The target is CheD from Vibrio caribbeanicus: MSKIYVPIGEYRVGNSKDVLHALLGSCVGVAILCAKKDVYGLAHCLLPSAECGQSSGDSRYVDRAIYALLDEMKLLAHEYKYANAVIAGGGNMTMPESTESNKLIGDANVREAEACLNKLGIHISHKDTLGMEGRKMIVYGLDNSCEIQMISRNSAS

The starting nanobody (VHH), numbered sequentially along its chain: QVQLQESGGGLVQAGGSLRLSCAKSGRNFFFLSMGWFRQAPGKEREFVAAISHNPEETNYADSVKGRFTILRDKGMNTAYLQMNSLEPEDTAVYYCAAARESTDNEELYLFWGQGTQVTVSS

A model of the two together, with the target as the first chain:
């Protein structure tokens, strides 16, 4: 069983022999698990949407990363209904607690992830997002499960 | 390691009801399909019911259709088997199991519980 770290702006795909993990601050982690095909993936995104003229393959952006992840998992559109998504992260790591939602990059990342998955018809089974905490997101291939561990923003700095 | 644990078995009179529970240990969000099998004394283990997580699809053995209902606690790694209108022939050890898809094929189940006894007296 190999442990695979997913760096910021990247994604990884695994199967029953793998464990994928990411440390999330204001970045959003999007895990997609398909037990039926024994495949799962984790994307680690820092920006919500690509601007006009940006590369379609730029996985730093949530909207680009989700499509790239699904393609790498070899999921076809008619198979999306068998998949489960988990969204984590999008915390307010640097701004005052009173900061409005529309000024927080983490909130924008989460909203884009939700919008993209809903548009694709992929079920969002769990969310552990926003707030002022960091998170460790772990996808376990052996049992097709996902774990999210909270990390204080003072210690996560 | 996946650990599945059945509970809720016991003695019940014919025509009665029981609800079995199957819980996966830990706090992970668990996405395998779950099923129930049973083994009566002197018989082969047989399929009872299965449920997938998403889309939620159920499958039942003909002998229990209309009397048993499989349910799943979304996101809590727990499956239930509601057994109504119990008959003495339902007496068996009931096993919880998990697979990649909802199926009556015992060989496709990856993880198994230890079983819980259900006894239906006439």
């Amino acid at each position: 069983m190999s442990k695979i770290y997913v760096p910021i702006g990247e994604y990884r795909v695994g199967n029953s022999k793998d464990v994928l993990h990411a440390l999330l601050g204001s970045c959003v982690g999007v895990a997609i698990l398909c037990a039926k095909k024994d495949v799962y993936g984790l994307a680690h995104c820092l920006l919500p949407s690509a601007e006009c003229g940006q590369s379609s393959g730029d996985s730093r952006y949530v909207d680009r990363a989700i499509y790239a992840l699904l393609d790498e998992m070899k999921l076809l559109a008619h198979e999306y209904k068998y998949a489960n998504a988990v969204i984590a992260g999008g915390g307010n790591m640097t701004m005052p607690e009173s900061t409005e939602s529309n000024k927080l990059i983490g909130d924008a990342n989460v909203r884009e992830a939700e919008a993209c998955l809903n548009k694709l018809g992929i079920h969002i089974s769990h969310k552990d997002t926003l707030g002022m905490e960091g998170r460790k997101m772990i996808v376990y291939g052996l049992d097709n499960s996902c774990e999210i561990q909270m990390i204080s923003r003072n210690s996560a700095s | 390691q996946v650990q599945l644990q059945e509970s809720g078995g016991g003695l019940v009179q014919a025509g009665g009801s029981l609800r079995l529970s199957c819980a996966k240990s830990g706090r992970n969000f668990f996405f395998l399909s779950m099923g129930w099998f049973r083994q009566a004394p002197g018989k082969e283990r047989e399929f009872v019911a299965a449920i997938s997580h998403n889309p939620e699809e159920t499958n039942y053995a003909d002998s229990v259709k209309g009397r048993f209902t499989i349910l799943r606690d979304k996101g809590m790694n727990t499956a239930y088997l509601q057994m109504n209108s119990l008959e003495p022939e339902d007496t068996a050890v009931y096993y919880c199991a998990a697979a990649r898809e909802s199926t009556d094929n015992e060989e496709l189940y990856l993880f198994w519980g230890q079983g819980t006894q259900v006894t239906v007296s006439s």

All structures and outcomes here were computed from predicted complexes, and none was measured in an assay.

## Design 1: F30I

F30I, in CDR1, was expected to reduce affinity relative to the starting nanobody, which served as the baseline. F30 had rested against target D143, whereas isoleucine only grazed D143, N144 and S145. Nearby, binder N28 lost its contacts with target Y140 and S145, including a hydrogen bond to the serine. The β-branched side chain may have shifted this stretch of the loop. The mutation was dropped.

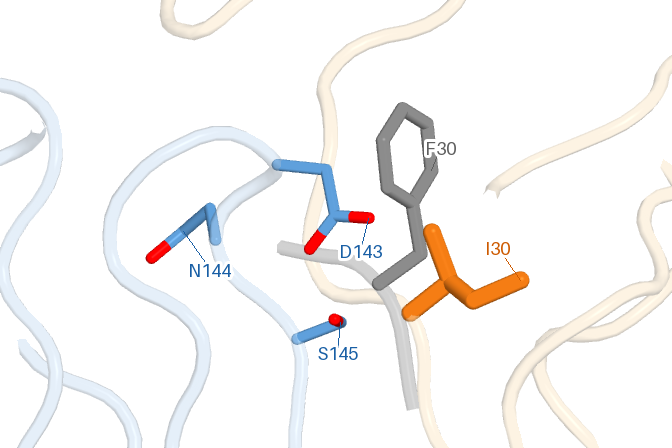
F30I beside target D143, N144 and S145, with the old side chain in gray, the new one in orange and target residues in blue. Each close-up shows one of several predicted models, with close polar atoms joined by dashes; the text counts only contacts that most of the models share.

## Design 2: F29T

With F29T, the nanobody was predicted to bind far more weakly. In the baseline, this CDR1 phenylalanine lay against target H126 and made a main-chain hydrogen bond with C146, on a target strand. The variant could not be placed reliably. Threonine can make the same backbone bond, so the likelier problem was its smaller, more polar side chain.

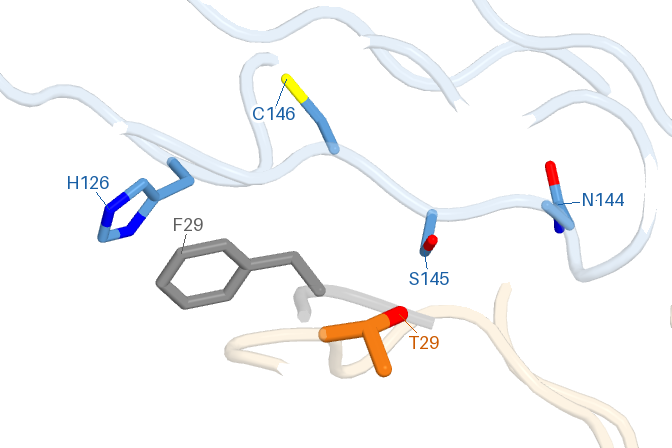
F29T with target H126 and N144 to C146.

## Design 3: F29H/F31N

F29H/F31N underperformed badly in silico. Binder F31, also in CDR1, had nestled among target L33, N84, V86 and S125 while its backbone paired with that of N144. Both replacements were polar, and asparagine is a poor partner for leucine and valine. No dependable pose emerged, and the loss could not be divided between the two mutations.

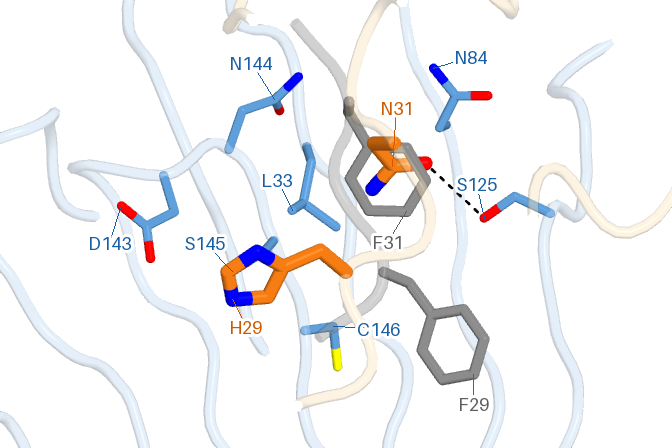
F29H/F31N near target L33, N84, S125 and C146.

## Design 4: L32H

L32H was computed to be strongly unfavorable. The CDR1 leucine had leaned on target D143 and N144, where a loop runs into a strand. Histidine might seem a reasonable match for these polar residues, but the complex became uncertain. Leucine's shape may have mattered, since polar residues also offer carbon atoms to pack against.

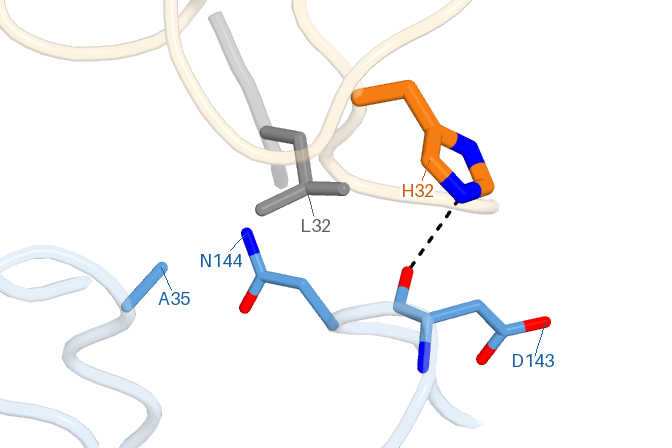
L32H beside target A35, D143 and N144.

## Design 5: F31V/E101Q

The F31V/E101Q variant was expected to be a weaker binder. Valine kept position 31 hydrophobic but had less reach toward target L33 and V86. In CDR3, E101 had only brushed target K36, and glutamine removed its charge. Lost bulk at 31 is a plausible cause, though neither mutation was tested alone and the new pose was unreliable.

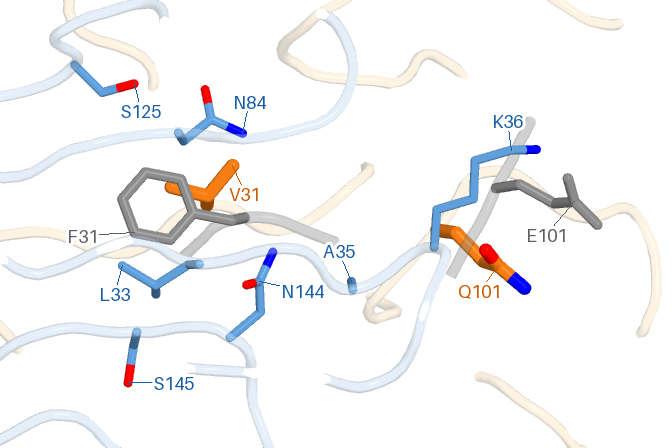
F31V/E101Q with target L33, A35, K36 and N84.

## Design 6: F31E

F31E was expected to reduce affinity sharply. It put a carboxylate where the phenyl ring had covered target L33 and V86. Burying a charge is costly without a countercharge, and none of the ring's packing partners offered one. That explanation is an inference from the baseline, because the variant had no trustworthy pose.

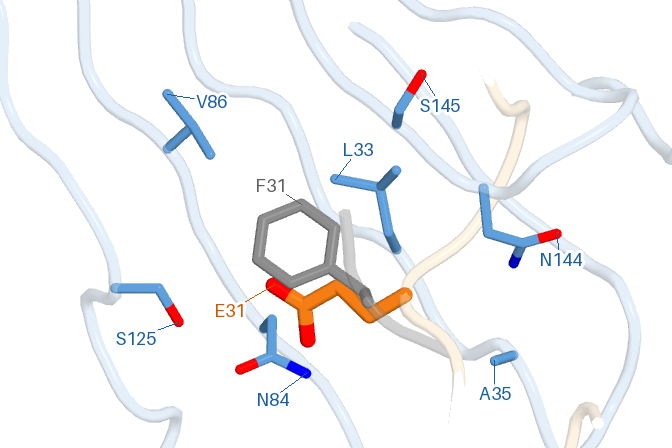
F31E laid onto the baseline pose, among target L33, N84, V86 and S125.

## Design 7: F29I/F31N/H53R

F29I/F31N/H53R underperformed the baseline in silico. It removed the CDR1 rings that had met target H126 and the L33/V86 patch. It also replaced CDR2's H53, a hydrogen-bond partner of target N84, with a longer, charged arginine. The binding mode was unresolved, so contacts could not explain why the loss was smaller than in design 3.

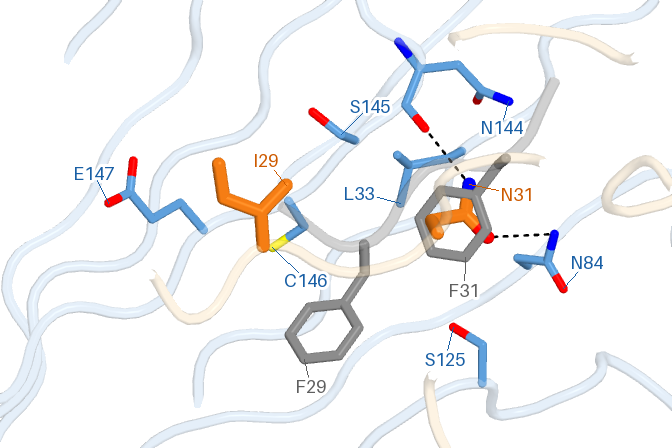
F29I and F31N near target L33, N84, S125 and C146.

## Design 8: N28D/L32R/P55L

The nanobody carrying N28D/L32R/P55L was predicted to bind more weakly, and in a different pose. Previously, binder N28 had contacted target Y140 and S145, L32 had met target D143 and N144, and P55 in CDR2 had sat against target Y82. Now D28 hydrogen-bonded to target N144, while R32 and L55 found no consistent partner. The arginine thus gained no stable salt bridge with target D143.

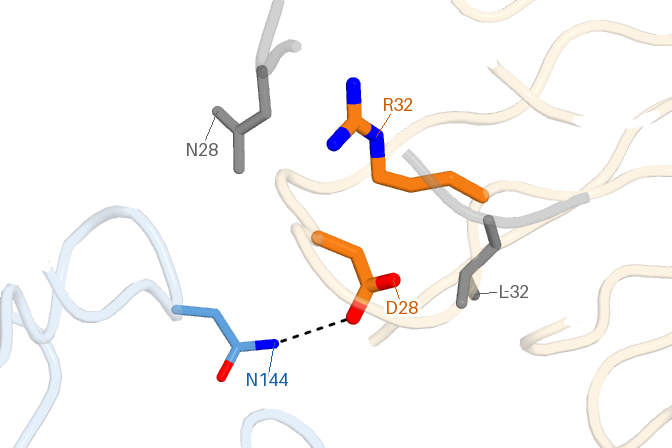
N28D and L32R with target N144, the old binder laid onto the new pose.

## Design 9: F31G

On its own, F31G was computed to be highly unfavorable. Glycine left no side chain to fill the space among target L33, N84, V86 and S125, and no convincing complex was found. It could in principle still hydrogen-bond to the backbone of target N144, which suggests that this pairing needed the ring's support. Added loop flexibility may also have contributed.

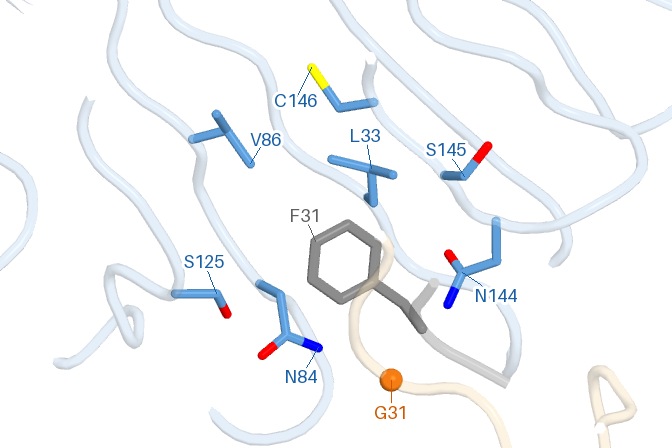
F31G facing target L33, N84, V86 and S125.

## Design 10: F29T/F30S/L32T

F29T/F30S/L32T was expected to give a much weaker binder. Three hydrophobic CDR1 residues, which between them had covered target H126, D143 and N144, became small hydroxyl-bearing ones, and the placement was uncertain. F29T alone had already caused a large predicted loss, so this design said little about the other two mutations.

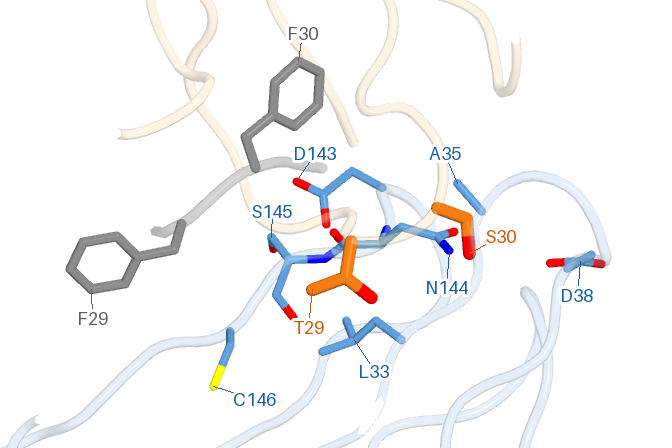
F29T and F30S laid onto the baseline pose, near target D143 to C146.

## Design 11: L32V/P55Y

L32V/P55Y underperformed by a wide margin in silico. Valine shortened the side chain that had reached target D143 and N144, while tyrosine replaced the compact, rigid proline next to target Y82. Either lost CDR1 packing or a reshaped CDR2 could have been responsible, and there was no reliable structure to distinguish them.

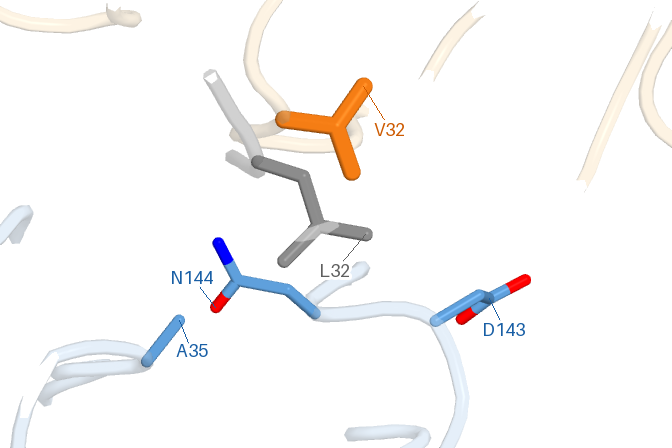
L32V beside target A35, D143 and N144.

## Design 12: F29L/F31N/N54Y

Together, F29L/F31N/N54Y were expected to reduce affinity. In CDR2, N54 had hydrogen-bonded to the backbone of target K81 and A83 and touched H123, an arrangement that a bulky tyrosine would struggle to copy. Position 29 stayed hydrophobic, while 31 lost its ring. The new contacts could not be established.

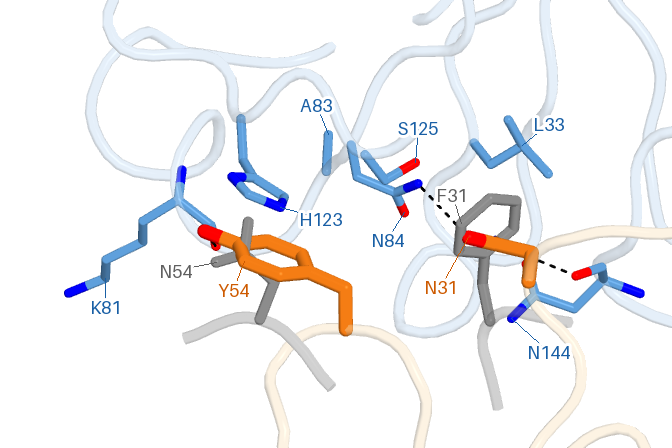
F31N and N54Y with target L33, K81, A83, N84 and H123.

## Design 13: F31N/N54Y

With F31N/N54Y, the nanobody was predicted to bind much more weakly. It gave up both the ring on target L33 and V86 and the amide that had bonded to the target's backbone. The design differed from the previous one only in retaining F29, so leucine seemed to soften the loss, although both poses were too doubtful to show how.

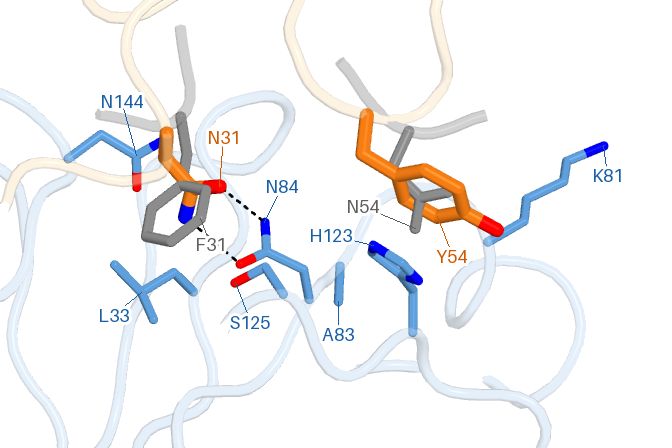
F31N/N54Y near target L33, K81, A83 and H123.

## Design 14: F31N/R100K

F31N/R100K was computed to be very unfavorable. R100, in CDR3, had lain against target A35 and formed a salt bridge with D38. Lysine preserved the charge but not arginine's flat, multi-donor head. No clear pose was obtained, and since every design containing F31N had underperformed, the loss could not be pinned on R100K.

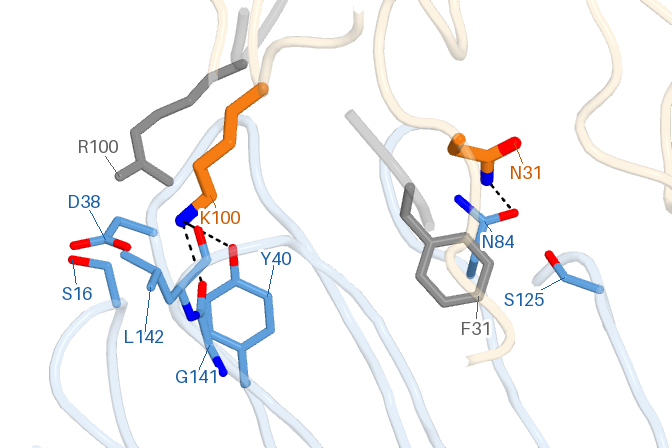
F31N/R100K with target D38, Y40, N84 and S125.

## Design 15: N28H/F31S

N28H/F31S was expected to reduce affinity greatly. Histidine replaced the amide that had hydrogen-bonded to target S145, and serine offered little to target L33 and V86. The complex was poorly defined and the effect of N28H was not isolated, but the result matched those of the other F31 replacements. The starting nanobody remained the baseline.

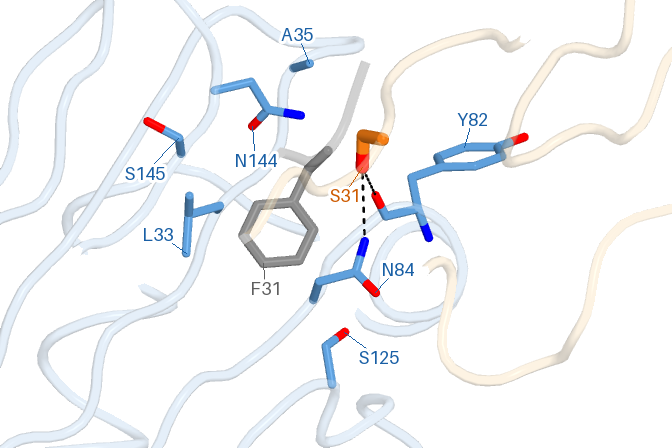
F31S among target L33, N84, S125 and N144.

## Design 16: F29L

F29L alone was expected to enhance affinity. Leucine retained the contact with target H126 and the main-chain hydrogen bond with C146, and it added packing against V86 and C146. Its branched, nonpolar tip apparently fitted this strand surface better than a flat ring, while supplying the hydrophobic reach that threonine lacked. This design became the baseline.

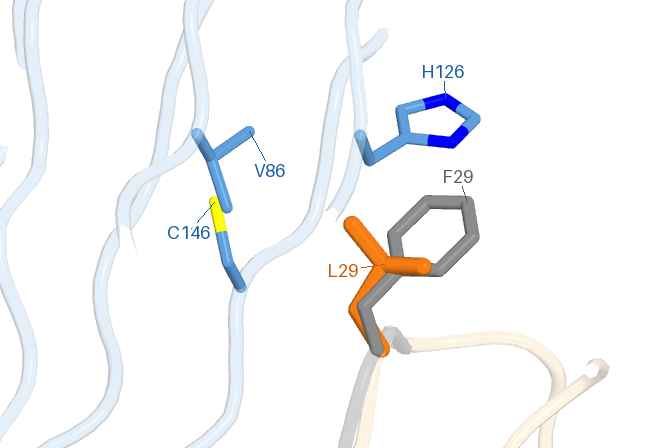
F29L against target V86, H126 and C146.

## Design 17: F30I/H53F/N54P

Added to the F29L baseline, F30I/H53F/N54P outperformed it in silico. Position 53 traded its hydrogen bond with target N84 for packing against H123. N54 had contacted only target H123 in this baseline, whereas proline also reached Y82 and N84. Elsewhere, binder P55 picked up target K81, and framework V2 gained a backbone hydrogen bond to target D143.

Position 30 only skimmed the target before and after, and F30I had been unfavorable in design 1. A more nonpolar, stiffer CDR2 is therefore the likelier source of the gain, though no variant isolated it. All three mutations were carried forward.

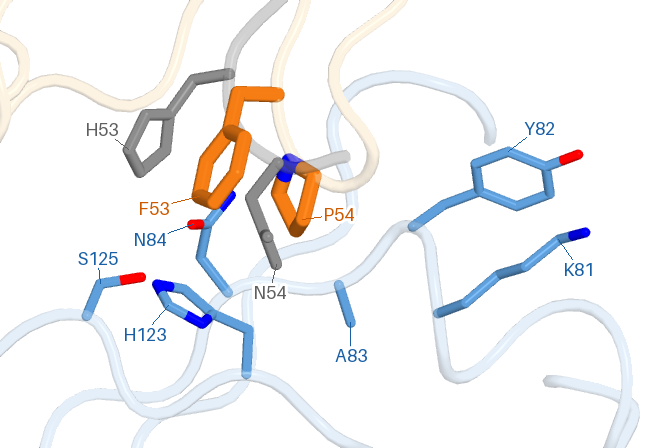
H53F and N54P with target K81, Y82, N84 and H123.

## Design 18: N28G/E101L

With N28G/E101L, the nanobody was predicted to bind more tightly than the updated baseline. E101 had made only glancing contact with target K36, but leucine settled against both A35 and K36 on a target helix, plausibly using alanine's methyl group and lysine's aliphatic stem.

Glycine at 28 gave up a hydrogen bond to target S145 and packing on E147, while neighboring binder R27 gained contacts with target Y140 and E147, perhaps because the loop could bend more freely. Binder V2 lost its bond to target D143, L32 its contact with target N144, and P54 its contact with target Y82. Both mutations were kept, with their separate contributions unknown.

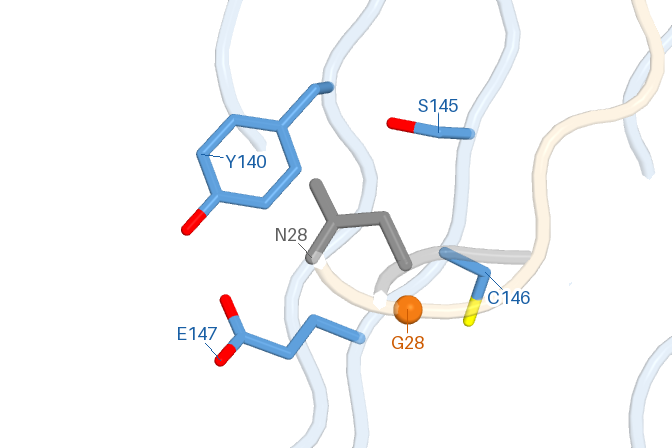
N28G near target Y140, S145, C146 and E147.

## What the predictions favor on CheD

Design 18 was the best overall, combining N28G/F29L/F30I/H53F/N54P/E101L. It was expected to be a much stronger binder than the starting nanobody, and its interface was modelled with confidence.

Final sequence: QVQLQESGGGLVQAGGSLRLSCAKSGRGLIFLSMGWFRQAPGKEREFVAAISFPPEETNYADSVKGRFTILRDKGMNTAYLQMNSLEPEDTAVYYCAAARLSTDNEELYLFWGQGTQVTVSS

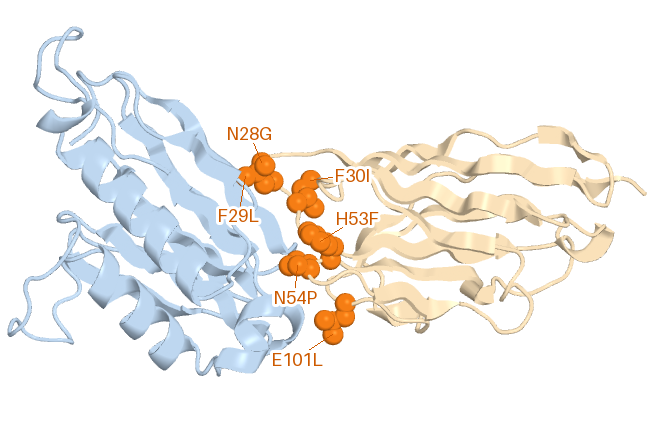
The final complex, with CheD in pale blue, the nanobody in pale orange and side chains that differ from the start as orange spheres.

The predictions favor a CDR1 that pairs its backbone with target N144 and C146 and supports that pairing with hydrophobic side chains. Binder position 31 did best as phenylalanine, against target L33, N84, V86 and S125, and every design that replaced it underperformed. Position 29 preferred leucine, against target V86 and H126. Leucine was also the best residue tried at 32, beside target D143.

Around this core, the favored contacts were mostly packing. Binder F53, P54 and P55 covered target H123, N84, K81 and Y82, while L101 met target A35 and K36. Binder R27 lay on target Y140 and E147, and F111 on target D143. R100 ended up packing against target L142 and hydrogen-bonding to its backbone, with the initial salt bridge gone.

The starting hydrogen bonds from binder positions 28, 53 and 54 were dispensable in these models. The changes to avoid are small, polar or charged replacements at 29, 31 and 32, even where the neighboring target residues look polar.